# Antibody replacements against a Streptococcus suis ATP-binding membrane protein

The target is an ATP-binding membrane protein from Streptococcus suis, possibly a single domain of it.

Target sequence: MIIWLNGPFGVGKTTLANILHKRIENSYLYDPELLGDFLQHQLPQTVCPEDFQDYSVWRQSTYKIVFNLATKTDKIIIIPMTIYKKEYYQEIIQQLMQDKIPLEHYILLADKTTQPFWNV

Starting antibody Fv, numbered sequentially along each chain: VH: EVQLVESGAEVKKPGSSVKVSCKASGDTFSWSTFSWVRQAPGQGLEWMGGIIPRYDLANYAQKFQGRVTITADESTSTAYMELSSLRSEDTAVYYCARSAFVVDSDRLILAGIDVWGQGTTVTVSS VL: QSALTQPASVSGSLGQSVTISCTGSSSDVVLFVFVSWYQQHPGKAPNLMIYDTNRASGVSNRFSGSKSGNTASLTISGLQAEDEADYYCSSLGAGNRRVFGGGTKLTVL

Structure prediction before any mutation:
């Protein structure tokens, strides 16, 4: 089973992921941003775009890694990650649902004064 | 504060369709999760479906699958619910509702439906 | 059929306490992690009272929520006349579906 925590950048997705990880026994926290950072550091910008979500290899790898975590473990997989385009959502989250993997998708809202942070 | 304002009451004939609008105030419409919940006279709350406007992605309760269409227009911050093939048992108050998760520091400070529309009465009669 | 079971009615006297139960009865309730409680007065939209086990903003400390396993409870202490209303529990189900309990009518005697 997957719990995907989505929402604007900087709204506390990682904080909620840590709260859920403490409350849910037999859970595992997976951070797709670590893969994105790795690809951006290892690859020239002519190969890996400035936003790693625009890189199809990141999207495909994220899908495959999460699929294997969900199918090869008995853990509840908690994923704090913004997926900002509909097409990217379809390639990752929707595809996992179509594969019959139980998935709960939660959207975090900013506090009343918070705005999205695109440069973080 | 976010407010949800629904369209006015409607009287419909059996077999027709109704489309209820829900205008949201505030600047988080795209990332919000909206639901439609109905309540027949003297009955409980019944979830019909929801939408995430960012993805233009709706999901529906199995009971309403094939009869309900939920859409959103980001340019007007408005969600819509259309129910087709109306029957007398579809007579109800139709609420739009926003779901939210809000975290401050390391505490959950909101989880659930935090804002409800005023409700739209739909009457289906011959 | 609701996947969440509530008693149809409960009653209590002014100044007393009542507890309303909400029990998950279906394997389709994937996770009973976030239960919420709503109060509805006649002719009005519901209002959020409890999320998880916490009070919503502006809700009296006479209202408290708890949960254990697949059962959540709403306790109202020091009953007042305005507490007479319908009360609904709700939870998320599989695939971001929302489930409501059948509702409980609270009568204040």

All structures and binding effects here are computational predictions, with no experimental measurement behind them.

## Round 1: heavy W31E

With heavy W31E, in CDR-H1, the modelled interface deteriorates sharply from the starting design. The tryptophan rests against target G7, P8, T82, Y84 and I107, whereas the glutamate variant cannot be placed reliably. A charged side chain is probably a poor substitute for a broad ring on this largely nonpolar patch. The start remains the current lead.

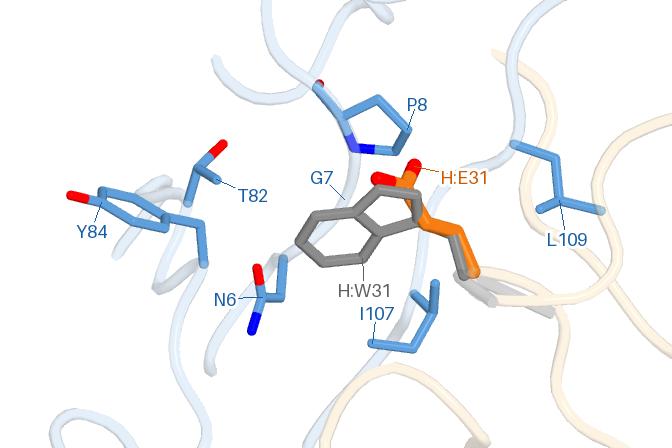
Heavy W31E, laid onto the earlier pose, with the old side chain gray, the new one orange, and target residues including P8, Y84 and I107 blue. Here and below, any dashes link polar atoms that lie close in one sampled model; the text counts only contacts that most of the models share.

## Round 2: light G95V

Light G95V, in CDR-L3, ranks better and becomes the current lead. The glycine backbone hydrogen-bonds to target E104, while valine only grazes target H105. Light N96 also loses its packing and hydrogen bond with that histidine, and heavy W31 loses contact with target Y84. These changes, mostly losses, do not explain the improvement.

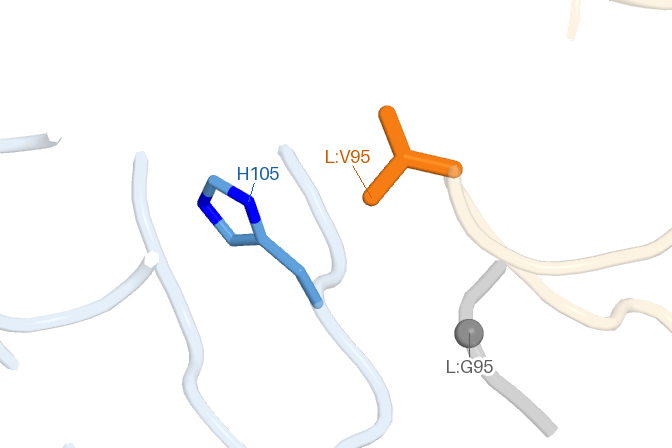
Light G95V beside target H105, with the old binder laid onto the new pose.

## Round 3: heavy D106S

The CDR-H3 replacement heavy D106S ranks worse and is dropped. Aspartate brushes target T15 and I19, but serine finds no consistent partner. The binder shifts, and light N96 regains its hydrogen bond to the target H105 backbone. Despite its light contact, the aspartate may help position its loop.

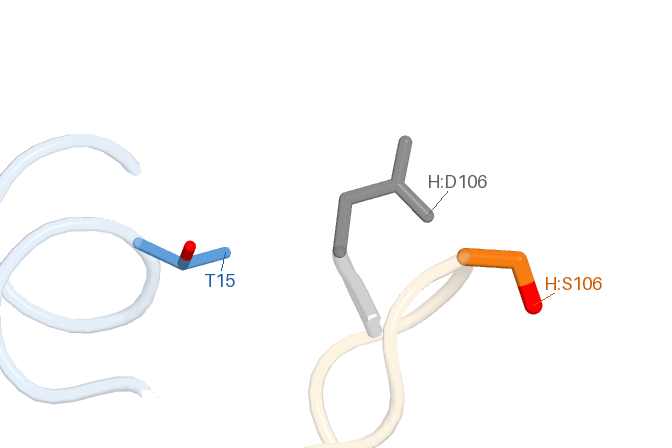
Heavy D106S near target T15.

## Round 4: light A94F

The modelled interface deteriorates with light A94F, in CDR-L3, so alanine stays. Its methyl group fits against target H105 and Y106, while phenylalanine meets target M1 instead. The ring is plausibly too large for the original spot.

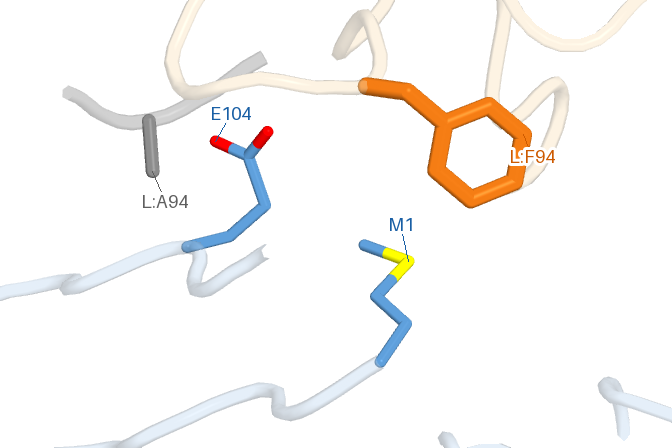
Light A94F with target M1 and E104, the old binder laid onto the new pose.

## Round 5: heavy W31F

Heavy W31F ranks far worse than the current lead. Tryptophan covers target G7, P8, T82 and I107, but with phenylalanine no dependable binding arrangement emerges. Aromatic character alone seems insufficient, which points to the size or shape of the indole. Tryptophan is kept.

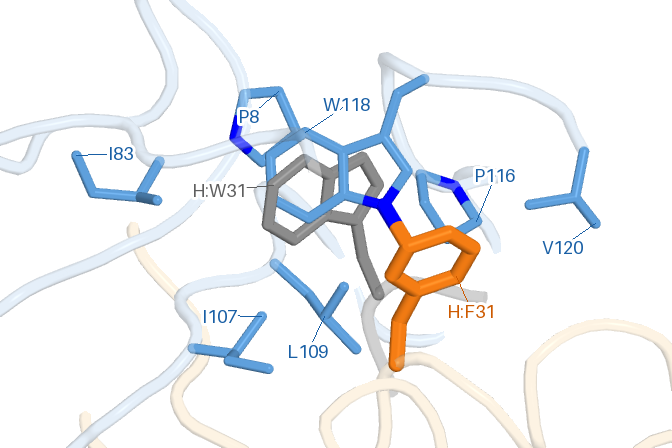
Heavy W31F with target residues including P8, I107 and W118.

## Round 6: heavy Y55D

Heavy Y55D, in CDR-H2, causes a large deterioration in the modelled interface and is discarded. Tyrosine hydrogen-bonds to target N6 and the I83 backbone while lying against target K86, Y89 and H105. The variant's placement is uncertain, but aspartate is probably too short to reach the same polar partners, and it has no ring for packing.

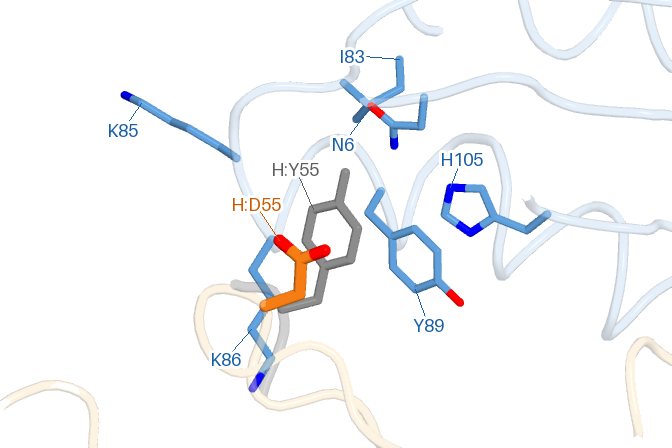
Heavy Y55D, laid onto the earlier pose, among target residues including N6, I83 and Y89.

## Round 7: heavy Y55V

With heavy Y55V the design ranks far worse, leaving the current lead unchanged. The prediction yields no trustworthy pose. Valine is hydrophobic, but its side chain cannot reproduce tyrosine's hydrogen bonds to target N6 and I83. The site appears to need reach and a polar tip as well as a packing surface.

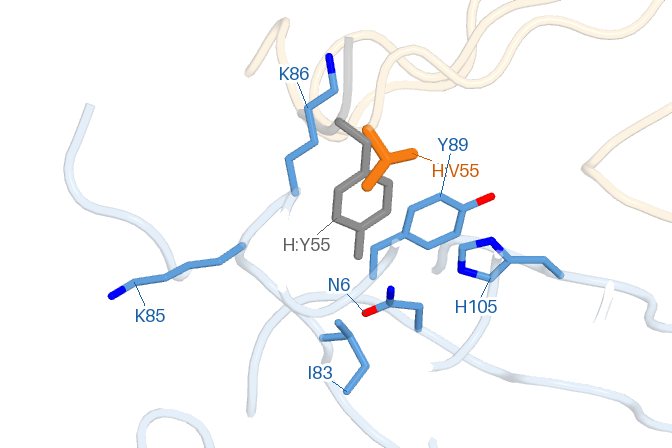
Heavy Y55V with target residues including N6, I83, K86 and Y89.

## Round 8: heavy W31A

The modelled interface deteriorates greatly under heavy W31A, which is set aside. The variant has no reliable pose to inspect. A lone methyl group presumably leaves bare most of the surface that tryptophan covers at target G7, P8, T82 and I107.

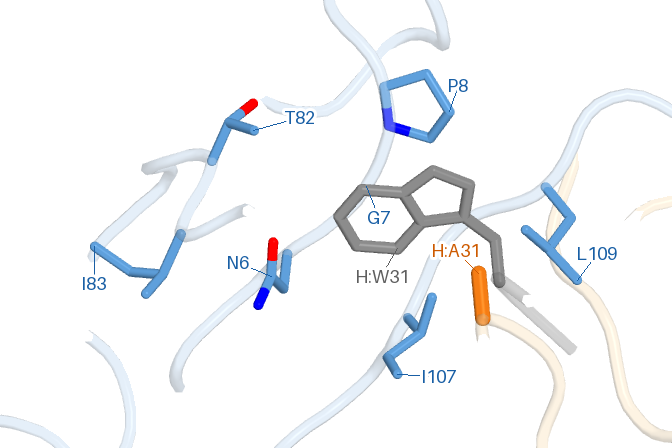
Heavy W31A with target residues including G7, P8, T82 and I107.

## Round 9: heavy L57I

Heavy L57I, in CDR-H2, improves the modelled interface and is carried forward. Leucine contacts only target Y89, whereas isoleucine also reaches target K86 and Q90. The two are the same size, so branching closer to the backbone probably suits this helical surface.

Farther away, light V30 gains contact with target I3, light F34 meets target R23, and light V95 forms a backbone-to-backbone hydrogen bond with target H105. Some of the benefit may therefore be indirect.

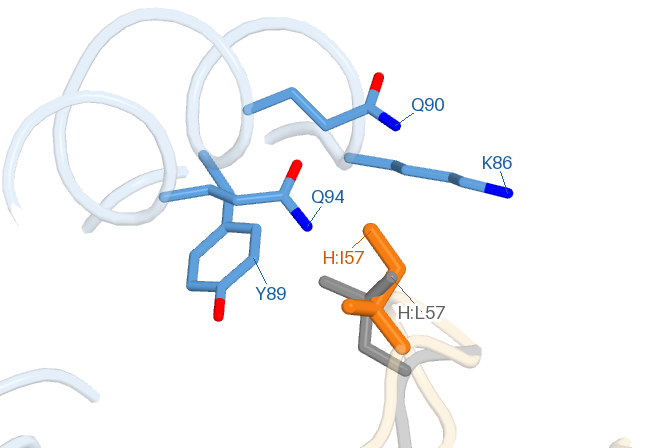
Heavy L57I beside target K86, Y89, Q90 and Q94.

## Round 10: heavy T33Y

Heavy T33Y, in CDR-H1, ranks worse, and threonine is retained. Both side chains merely skim target I107. Heavy W31 regains target Y84, while light A94 loses contact with target E104. The added bulk seems to earn no local packing, though the contacts leave the cause of the decline unclear.

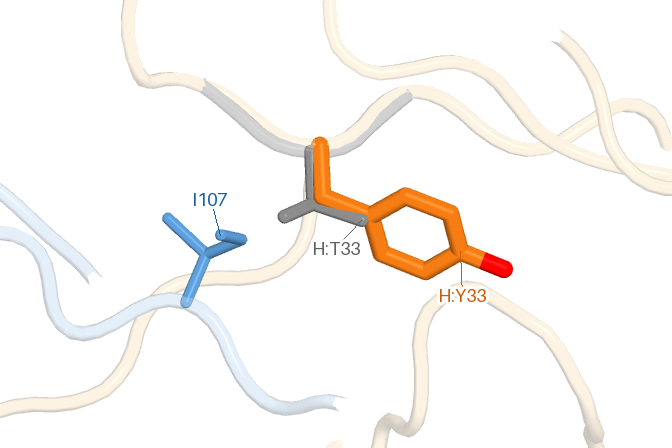
Heavy T33Y near target I107.

## Round 11: heavy Y55D

Repeated on the current lead, which now carries heavy I57, heavy Y55D again ranks far worse and is dropped. Here tyrosine bonds to target N6 and the I83 backbone and sits against target K85, K86 and Y89. The aspartate variant cannot be positioned with confidence, suggesting that the extra packing nearby does not make up for losing tyrosine.

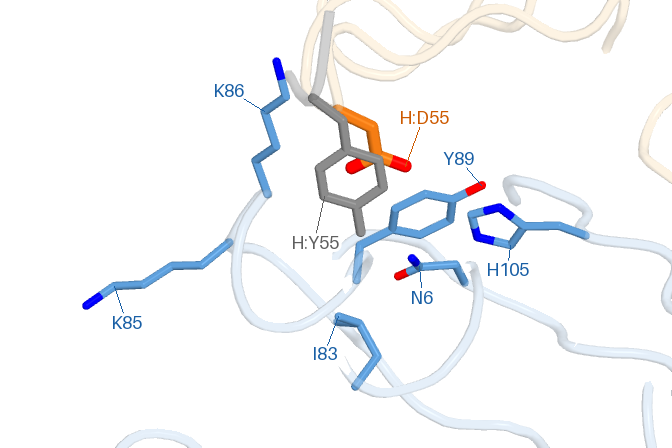
Heavy Y55D with target residues including N6, I83, K85 and Y89.

## Round 12: light L92S

The modelled interface improves with light L92S, in CDR-L3, and this variant becomes the current lead. Serine touches target Y106, as leucine does. Elsewhere, heavy W31 recovers target Y84, light F34 loses target R23, and light D28 approaches target E104, another negative charge. A smaller side chain may let the binder settle differently, but these mixed changes offer no firm explanation.

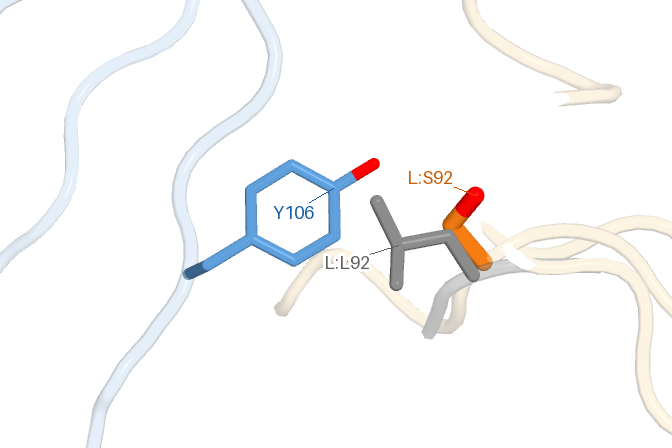
Light L92S beside target Y106.

## Round 13: light V95S

Light V95S ranks far worse, so valine stays. The valine backbone pairs with that of target H105, whereas the serine backbone pairs with target L103 and the residue contacts target M97. The pose shifts: light V30 leaves target M1 and I3, light L31 picks up target M1 and E104, and light F34 meets target Y106.

Valine outranks both glycine and serine here, perhaps because its branched side chain restricts the loop to a suitable shape.

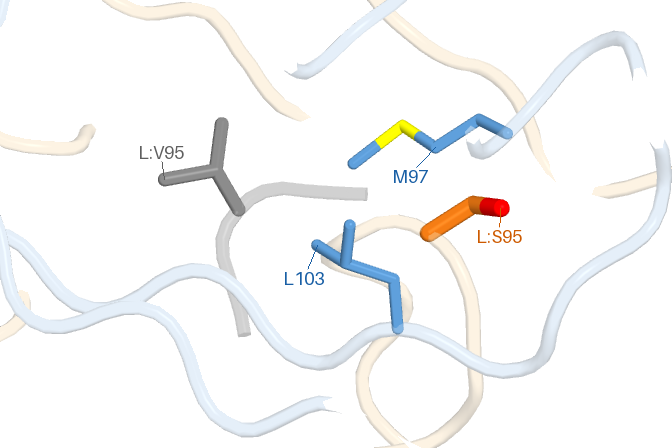
Light V95S with target M97 and L103, the old binder laid onto the new pose.

## Round 14: heavy W31R

A steep deterioration of the modelled interface follows heavy W31R, and it is not kept. Tryptophan spans target N6, G7, P8, T82, Y84 and I107, while arginine lies only against target W118. Heavy R54 also gains contact with that tryptophan and loses its hydrogen bond to the target Y84 backbone. A long, flexible, charged side chain apparently cannot stand in for the flat indole.

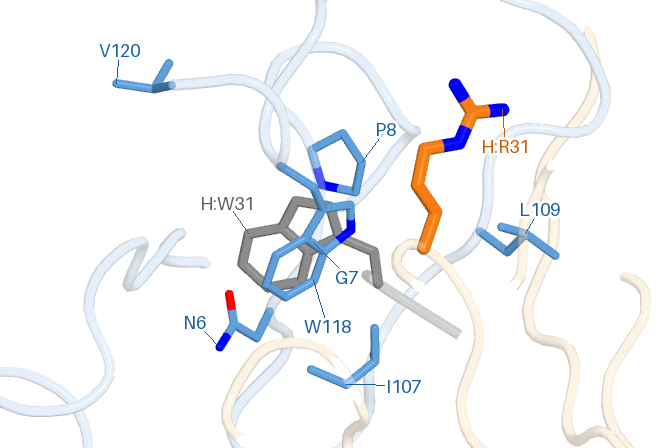
Heavy W31R with target residues including P8, I107 and W118.

## The final design and what the target favors

The best design carries heavy L57I, light L92S and light G95V, and it ranks far better than the start, with a confidently predicted interface.

Final sequence: VH: EVQLVESGAEVKKPGSSVKVSCKASGDTFSWSTFSWVRQAPGQGLEWMGGIIPRYDIANYAQKFQGRVTITADESTSTAYMELSSLRSEDTAVYYCARSAFVVDSDRLILAGIDVWGQGTTVTVSS VL: QSALTQPASVSGSLGQSVTISCTGSSSDVVLFVFVSWYQQHPGKAPNLMIYDTNRASGVSNRFSGSKSGNTASLTISGLQAEDEADYYCSSSGAVNRRVFGGGTKLTVL

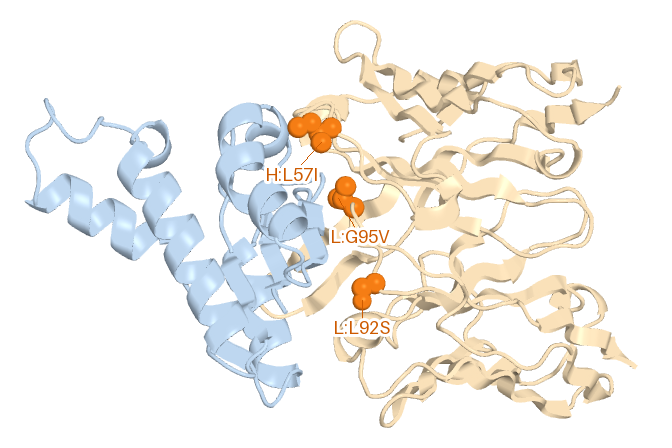
The final complex, with the target pale blue, the binder pale orange, and side chains that differ from the start as orange spheres.

The predictions favor two aromatic anchors: tryptophan at heavy 31, over the patch around target P8 and I107, and tyrosine at heavy 55, combining packing with hydrogen bonds to target N6 and I83. Around them, they favor isoleucine at heavy 57, valine at light 95, and small residues at light 92 (serine) and light 94 (alanine).

The final model also places heavy F101 against target Y106 and L108, with salt bridges from light D52 to target R23 and from light R97 to target E104, although no round tests these positions.

Above all, the predictions argue against smaller or charged replacements at either anchor and against serine at light 95. They also disfavor bulky rings at heavy 33 or light 94, and serine in place of heavy D106.